User: The target is competence protein ComK from an unclassified Sporosarcina, possibly just one domain of it, and the binder is a nanobody.

Target: MRLLNEFIVKYGTIMFYPENDEYGNLHTRVFDNHSVYHVDVCPSELLDTNLKYYGSSLKGARDGASMILGGKSMTPIVVNAIHGIYWFPSKSPSSRDCIWFALHQIKHYEKIDQGKTLVTFYNDSTFKLDVSYYSFDKRVKEAYKLKCKIEERNNEIPVRIAETKEKFHFNKNDHNLNYGVVKVKPPPV

Starting nanobody: DVQLVESGGGSVQAGGSLRLSCAASGKTFSIKAMGWFRQAPGKEREGVAAGDTDSGSTYYADSVKGRFTVSLDNAENTVYLQMNSLKPEDTALYYCAATLISIGGSLVPAFFDYWGQGTQVTVSS

Predicted structure:
Amino acid sequence: MRLLNEFIVKYGTIMFYPENDEYGNLHTRVFDNHSVYHVDVCPSELLDTNLKYYGSSLKGARDGASMILGGKSMTPIVVNAIHGIYWFPSKSPSSRDCIWFALHQIKHYEKIDQGKTLVTFYNDSTFKLDVSYYSFDKRVKEAYKLKCKIEERNNEIPVRIAETKEKFHFNKNDHNLNYGVVKVKPPPV
Amino acid sequence: DVQLVESGGGSVQAGGSLRLSCAASGKTFSIKAMGWFRQAPGKEREGVAAGDTDSGSTYYADSVKGRFTVSLDNAENTVYLQMNSLKPEDTALYYCAATLISIGGSLVPAFFDYWGQGTQVTVSS
């Protein structure tokens, strides 16, 4: 087993699973498509490192998500909006058994027993989660809500840029135009 | 921790049958799934079959469905693989594996925590 001191999430990263070492220190088991990595920090610290890698922090990401969603606990976070990466917790992030999931890796989920949820990922693996279907569904729905609001805001920026360029191009093309026109469609999701 | 010991490998003619056994010892109460993987010379290790220890759900690679049956004896902490209608392409080193995390279905080797030494299965034409 190779113990890492850091890991930067990729699009293929599925979840951060909390795991104790032999001394009771909380580490992270990273499930990444078809690979597993062991990192010597807990899931919340690992997420914070990832957010700092992109110039943010876990505190900042949680504060921003809480403002957008109106919630104060168990909020999802924006990890990398450009690449559509949003992560959310299975329960309170202060809990030692809190698992963090990549939203885009969840194919579907269903109730299997009282208090348990079967999660299916896009790599077709399944995970039996000790969180009720109702609670997990709420976490997933909040993550999608954050995603939708962020993407809505981002789509407005490209439209305004295209309108500005179109005005300049029409003035430039009218006989002796000085600028170009670009038609912009929203990027696909 | 968990230790896994396979048995039951050997040589058999095509069309024959073998039954593999894997006994688990140590902290066996933590095991959430047990299964079988195989590796042929020059190939990557691949999932064959697995069983969930609490629900009894089973999972199979497409190449073995209908021919192989995995079963679990939770009282003896033992997983079995009944291999029927064996083909030469089933020739491989067969590994028993166990995981402490309820993740399976895809039979991904990296998701399994503990591994046995392997038992050779050879199927001659």
């Amino acid at each position: 087993m190779r113990l890492l001191n850091e890991f930067i999430v990729k699009y293929g990263t599925i979840m951060f699973y909390p795991e104790n070492d032999e001394y009771g220190n909380l580490h992270t088991r990273v499930f990444d498509n078809h690979s597993v990595y062991h990192v010597d920090v807990c899931p919340s610290e690992l997420l914070d490192t990832n957010l700092k890698y992109y110039g943010s922090s876990l505190k900042g990401a949680r504060d921003g998500a809480s403002m957008i969603l109106g919630g104060k606990s168990m909020t999802p976070i924006v990890v990398n909006a450009i690449h559509g990466i949003y992560w959310f917790p299975s329960k309170s992030p202060s809990s030692r058994d809190c698992i963090w999931f990549a939203l885009h890796q969840i194919k579907h989920y269903e109730k299997i027993d009282q208090g348990k949820t079967l999660v299916t990922f896009y790599n077709d693996s399944t995970f039996k989660l000790d969180v009720s279907y109702y609670s997990f569904d709420k976490r997933v729905k909040e993550a999608y809500k954050l995603k939708c609001k962020i993407e809505e805001r981002n789509n407005e920026i490209p439209v305004r840029i295209a309108e500005t360029k179109e005005k300049f191009h029409f003035n430039k093309n009218d006989h002796n135009l000085n600028y170009g026109v670009v038609k912009v469609k929203p990027p696909p999701v | 921790d968990v230790q896994l010991v396979e048995s039951g490998g050997g040589s058999v003619q095509a069309g024959g049958s073998l039954r593999l056994s894997c006994a688990a010892s140590g902290k066996t109460f933590s095991i959430k799934a047990m299964g079988w993987f195989r590796q042929a010379p020059g190939k990557e290790r691949e999932g064959v079959a697995a069983g969930d220890t609490d629900s009894g759900s089973t999972y199979y690679a497409d190449s073995v469905k209908g021919r192989f049956t995995v079963s679990l004896d939770n009282a003896e902490n033992t997983v079995y693989l009944q291999m029927n209608s064996l083909k030469p392409e089933d020739t491989a080193l067969y590994y028993c594996a166990a995981t402490l995390i309820s993740i399976g279905g895809s039979l991904v080797p990296a998701f399994f925590d503990y591994w046995g030494q392997g038992t050779q299965v050879t199927v001659s034409s």

How does the starting design sit?

Model: All structures and binding effects here are computed, not measured. Numbering runs sequentially along each chain, without an antibody scheme.

The binder's CDR3 loop lies across target strands and their adjoining loops. Its Ile101, Ile103 and Phe111 gather around target Phe31, while Ser102 and Gly104 form backbone hydrogen bonds with target Lys128 and Thr126. Binder Asp113 makes a salt bridge with target Arg29, and Asp52 and Asp54 in CDR2 both pair with target Lys128.

User: The first round mutates the binder's Asp52 to Glu. What happens?

Model: Predicted binding is greatly reduced. Asp52 pairs with target Lys128, but with Glu no reliable pose emerges. The charge is the same, so the extra carbon may misplace the carboxylate.

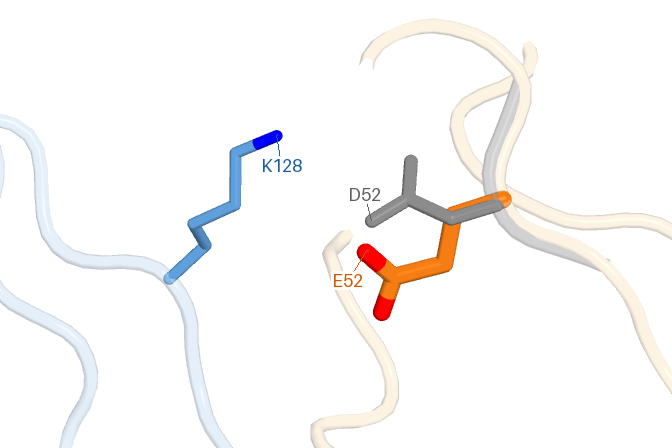
Asp52 to Glu near target Lys128, overlaid on the earlier pose, with the old side chain gray, the new one orange and target residues blue. The close-ups each come from a single predicted structure, whose polar contacts are dashed; the description keeps to bonds found in a majority of the models.

User: What about Gly104 to Arg in CDR3?

Model: It sharply reduces predicted binding. Gly104 bonds backbone to backbone with target Thr126, whereas the variant has no dependable placement. That close approach may leave little room for a side chain.

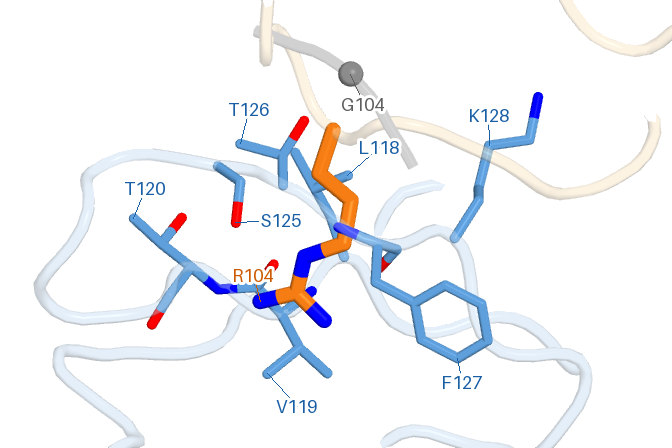
Gly104 to Arg on the earlier pose, near target Ser125, Thr126 and Phe127.

User: And Asp54 to Pro with Ser106 to Asn?

Model: Predicted binding is essentially unchanged, though the pose shifts. Pro54 gives up the salt bridge to target Lys128. Position 106 leaves target Ser125 to lie against Phe127 and Lys128, hydrogen bonding to the lysine's backbone. Gains and losses may cancel. The starting design stays.

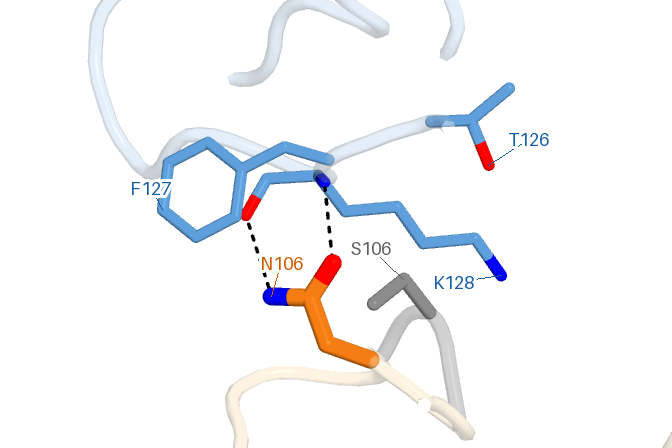
Ser106 to Asn near target Phe127 and Lys128, with the old binder overlaid on the new pose.

User: How does Phe111 to Leu fare in CDR3?

Model: Predicted binding is much reduced. Phe111 rests against target Phe31, Val36 and Ser125, and the Leu variant finds no convincing pose. Leucine is also hydrophobic, so the ring's flat shape probably matters.

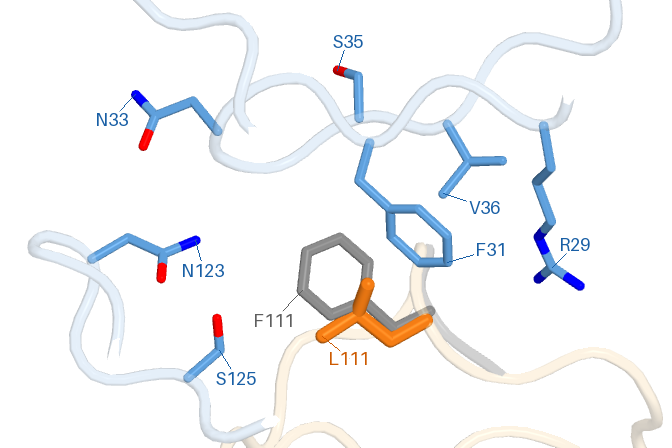
Phe111 to Leu on the earlier pose, near target Phe31, Val36 and Ser125.

User: Next is Asp54 to Ala with Val108 to Ser.

Model: The pair reduces predicted binding heavily, leaving no trustworthy pose. Ala54 cannot form a salt bridge with target Lys128, and Ser108 removes the nonpolar side chain that meets target His34. Neither mutation can be blamed alone.

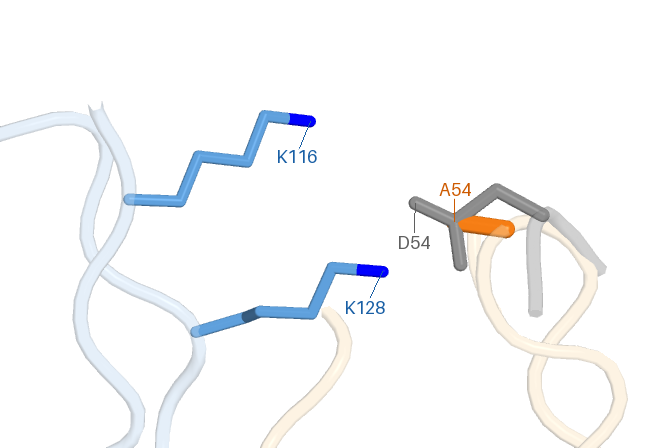
Asp54 to Ala on the earlier pose, near target Lys116 and Lys128.

User: What about Ser55 to Gln in CDR2, with Ser106 to Asn?

Model: Predicted binding is about unchanged, in an altered pose. Ser55 only grazes target Lys128, and Gln55 has no lasting contact. Asn106 again trades target Ser125 for Phe127 and Lys128, including the backbone hydrogen bond. Both shifted variants contain Asn106, suggesting that it drives the move. The starting design remains the best design so far.

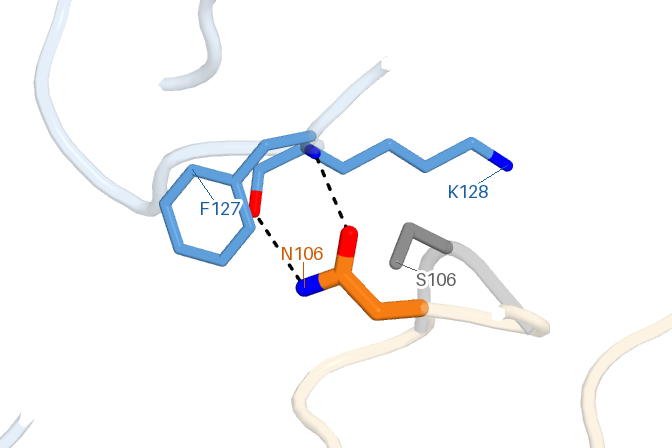
Ser106 to Asn beside target Phe127 and Lys128, with the old binder overlaid on the new pose.

User: And Phe111 to Pro?

Model: Predicted binding is severely reduced, with no settled pose. Proline removes the ring that meets target Phe31, Val36 and Ser125, and it constrains the backbone. Either effect could disrupt the interface.

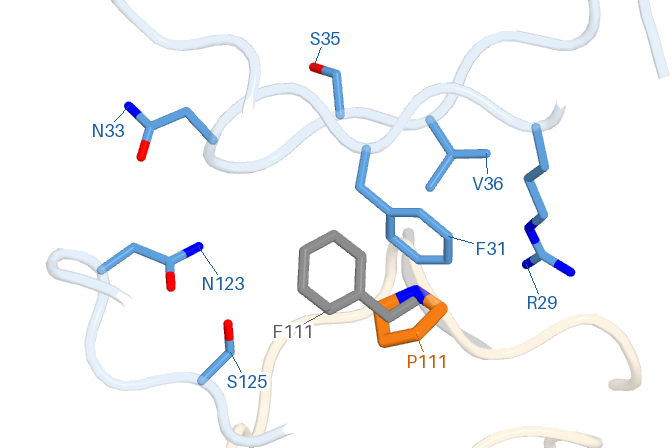
Phe111 to Pro on the earlier pose, near target Phe31, Val36 and Ser125.

User: What does Ser106 to Pro do?

Model: It improves predicted binding. Ser106 lies against target Ser125, and Pro106 reaches Asp124 as well. Its compact ring may hold this part of CDR3 in a shape that suits the target's loop. This becomes the best design so far.

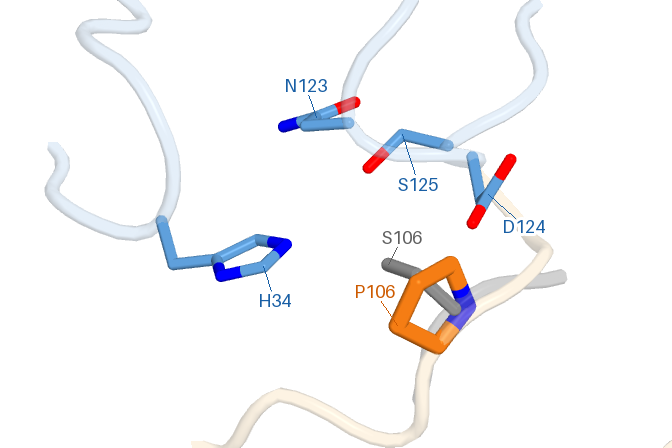
Ser106 to Pro beside target Asp124 and Ser125.

User: On that design, what about Ile101 to Val with Ser102 to Phe?

Model: Predicted binding is improved, and both mutations are kept. The shorter Val101 retains target Tyr17, Arg29 and Phe31 but loses Phe127. Phe102 gives up serine's packing and backbone hydrogen bond with target Lys128, and only brushes Thr126 and Phe127. These contacts don't explain the gain, and neither mutation can be credited separately.

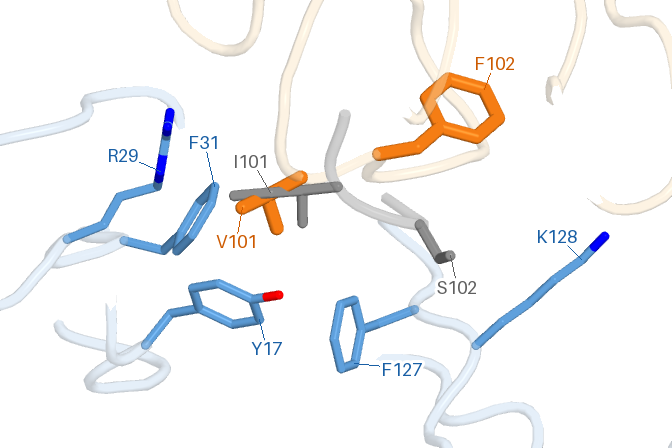
Ile101 to Val and Ser102 to Phe, with target Tyr17, Arg29, Phe31, Phe127 and Lys128.

User: How about Ile103 to Glu?

Model: Predicted binding is strongly reduced. Ile103 nestles against target Phe31, Ser125 and Phe127. Glu103 instead lies along target Lys128 and bonds backbone to backbone with Thr126. Binder Val101 and Phe102 gain contacts, while Phe111 loses target His34. A carboxylate probably cannot replace a hydrophobic side chain between the target's aromatic rings.

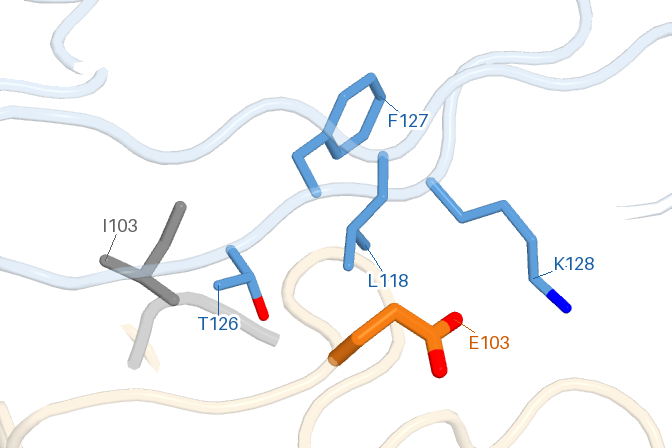
Ile103 to Glu near target Thr126, Phe127 and Lys128, with the old binder overlaid on the new pose.

User: And Phe102 to Gln with Ala110 to Lys?

Model: Together they greatly reduce predicted binding, and the pose changes. Position 102 swaps light contact with target Thr126 and Phe127 for light contact with Ser125. Ala110 skims target His34 and Val36, while Lys110 holds nothing steadily. The lost contacts are slight, so altered loop shape may be responsible, through either mutation.

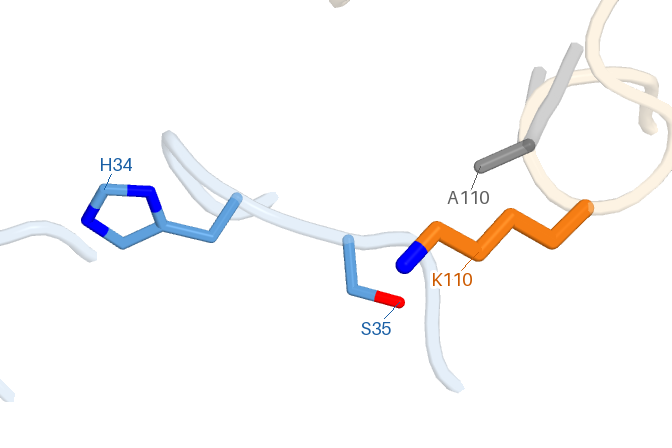
Ala110 to Lys near target His34 and Ser35.

User: What comes of Pro106 to Tyr?

Model: Predicted binding is reduced by a wide margin. In the best design so far, Pro106 only lightly meets target Asn123, Asp124 and Ser125. Tyr106 presses against target His34 and Asp124, yet fares worse. Proline's value may lie more in shaping the loop than in contact.

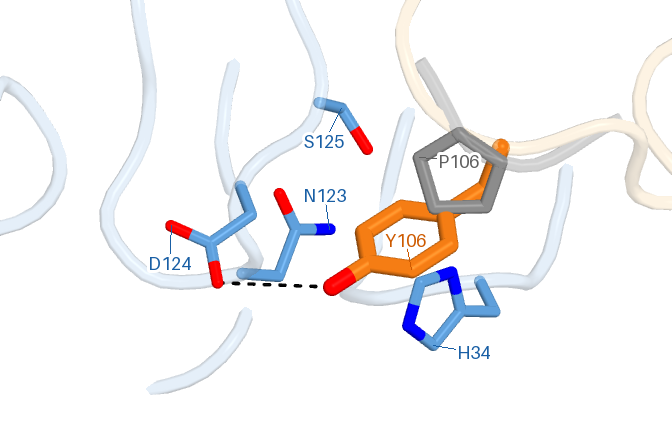
Pro106 to Tyr near target His34, Asn123, Asp124 and Ser125.

User: Next, Val101 to Pro with Val108 to Ser.

Model: Predicted binding is drastically reduced, and no reliable pose remains. Val101 had target Tyr17, Arg29 and Phe31 as partners, and Val108 had His34. Ser108 appears in both this pair and an earlier unfavorable one, which makes it suspect, but it is never tested alone.

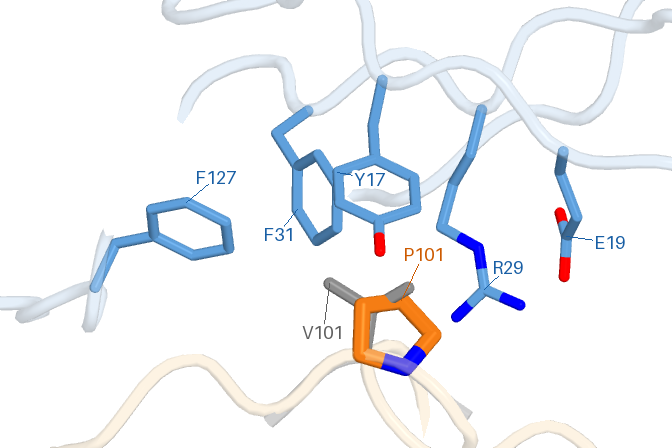
Val101 to Pro near target Tyr17, Arg29 and Phe31.

User: What about Phe111 to Tyr?

Model: This improves predicted binding. The ring keeps target Phe31 and Val36, though not His34. Tyr111 adds hydrogen bonds to target Asn123 and the backbone of Asp32 and Asn33, and binder Ala110 settles against target Ser35. The hydroxyl seems to reach polar partners while the ring preserves the hydrophobic fit. Tyr111 joins the best design so far.

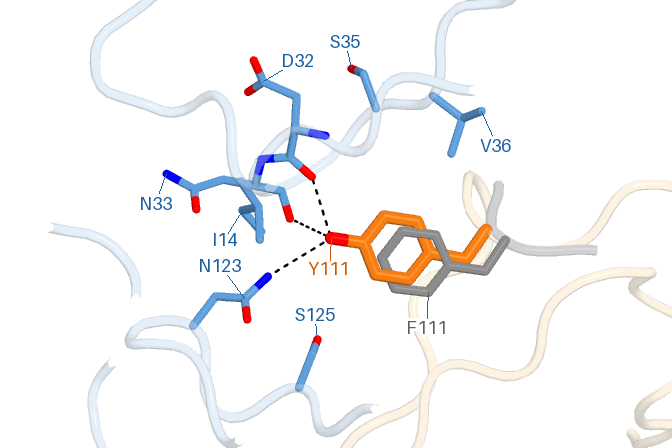
Phe111 to Tyr among target Asp32, Asn33, Val36 and Asn123.

User: And Val101 to Tyr?

Model: Predicted binding is reduced. Tyr101 keeps target Tyr17, Arg29 and Phe31 and adds hydrogen bonds to Glu19 and Arg29. Binder Asp54 and Phe102 gain contacts too. However, binder Ile103 loses target Phe31 and Ser125, and binder Ser55 loses a hydrogen bond to target Lys128. The larger ring may displace its neighbors at a cost the new bonds cannot repay.

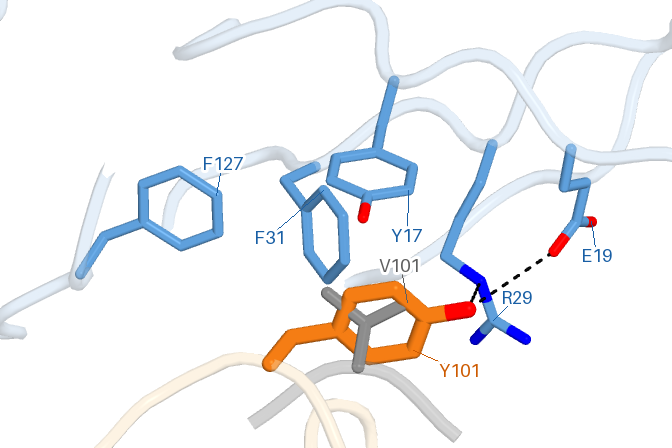
Val101 to Tyr near target Tyr17, Glu19, Arg29 and Phe31.

User: How does Tyr111 to Trp fare?

Model: It leaves predicted binding much reduced. Trp111 keeps target Phe31, Val36 and the Asp32 backbone bond, adds packing with Ile14, Ser35 and Ser125, and bonds to the Ser35 backbone. But the hydrogen bonds to target Asn33 and Asn123 disappear. The bulkier indole probably fits the site's polar groups less well.

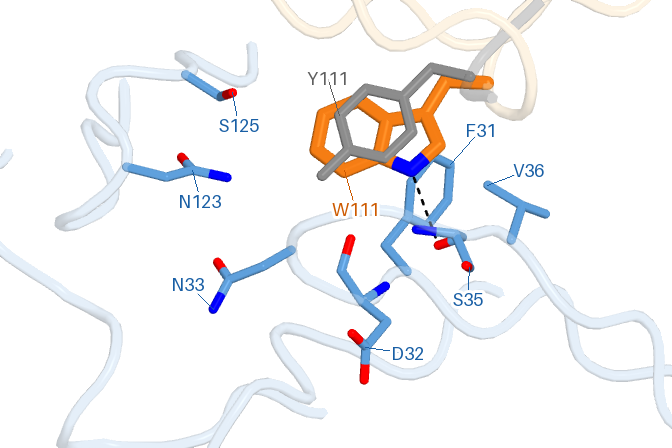
Tyr111 to Trp among target Phe31, Asp32, Asn33, Ser35 and Asn123.

User: What about Asp113 to Gly in CDR3?

Model: Predicted binding is reduced. The salt bridge to target Arg29 vanishes, and Gly113 makes no stable contact. Binder Val101 also loses Arg29, and Ser55 loses target Lys128. Binder Asp54 pairs with that lysine, and Val101 and Phe102 meet target Phe127, apparently without making up for the missing charge pair.

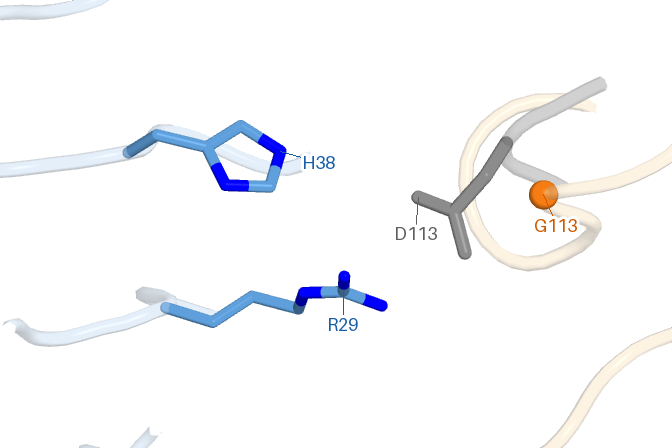
Asp113 to Gly near target Arg29 and His38.

User: And Phe102 to Thr with Gly104 to Asn?

Model: Predicted binding is steeply reduced, with no credible pose. Phe102 only skims target Thr126 and Phe127, while Gly104 supplies the backbone bond to Thr126. Crowding at 104 would fit the arginine result, but this round cannot separate the mutations.

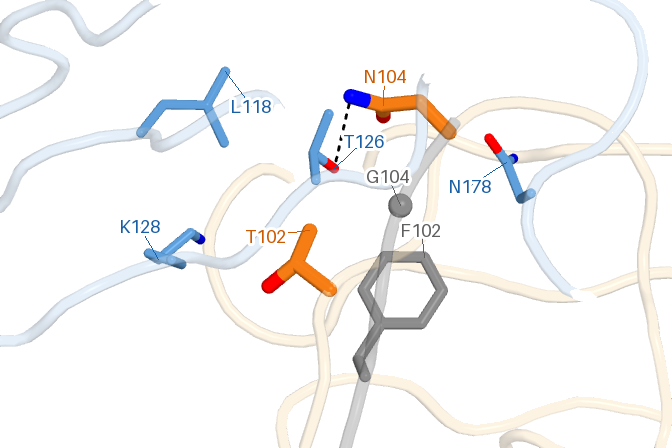
Gly104 to Asn and Phe102 to Thr near target Leu118, Thr126 and Lys128.

User: Which design is best overall?

Model: The one carrying Ile101 to Val, Ser102 to Phe, Ser106 to Pro and Phe111 to Tyr. Its predicted binding is greatly improved over the start, and its interface is modelled with confidence.

Final nanobody: DVQLVESGGGSVQAGGSLRLSCAASGKTFSIKAMGWFRQAPGKEREGVAAGDTDSGSTYYADSVKGRFTVSLDNAENTVYLQMNSLKPEDTALYYCAATLVFIGGPLVPAYFDYWGQGTQVTVSS

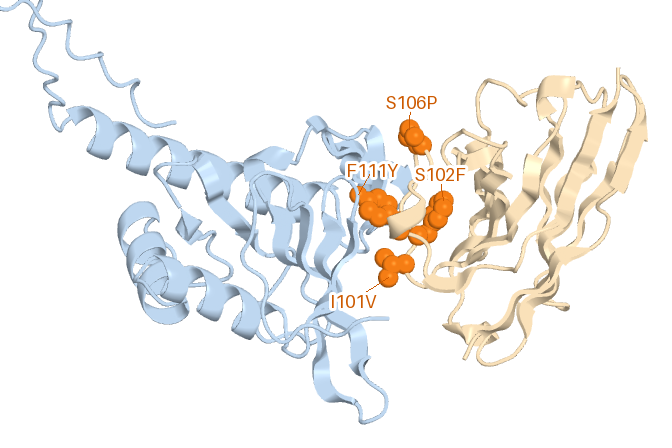
The whole final complex, with the target pale blue, the binder pale orange and side chains that differ from the start as orange spheres.

User: What does this target want from a binder?

Model: The predictions favor a hydrophobic center around target Phe31, built from binder Val101, Ile103 and Tyr111, with the tyrosine also bonding to the target's Asp32, Asn33 and Asn123. They favor glycine at 104 against target Thr126 and proline at 106 beside target Asp124. At the edges, binder Asp52 and Asp113 pair with target Lys128 and Arg29. Val108, Ala110 and Phe102 are reasonable to keep, though their individual value is untested.

They disfavor lengthening Asp52, removing Asp113, placing an acid at 103, or adding bulk at 101, 104 or 106. At 111, leucine, proline and tryptophan all fall well short. Extra contacts are not enough here: the favored side chains appear to fit without disturbing their neighbors.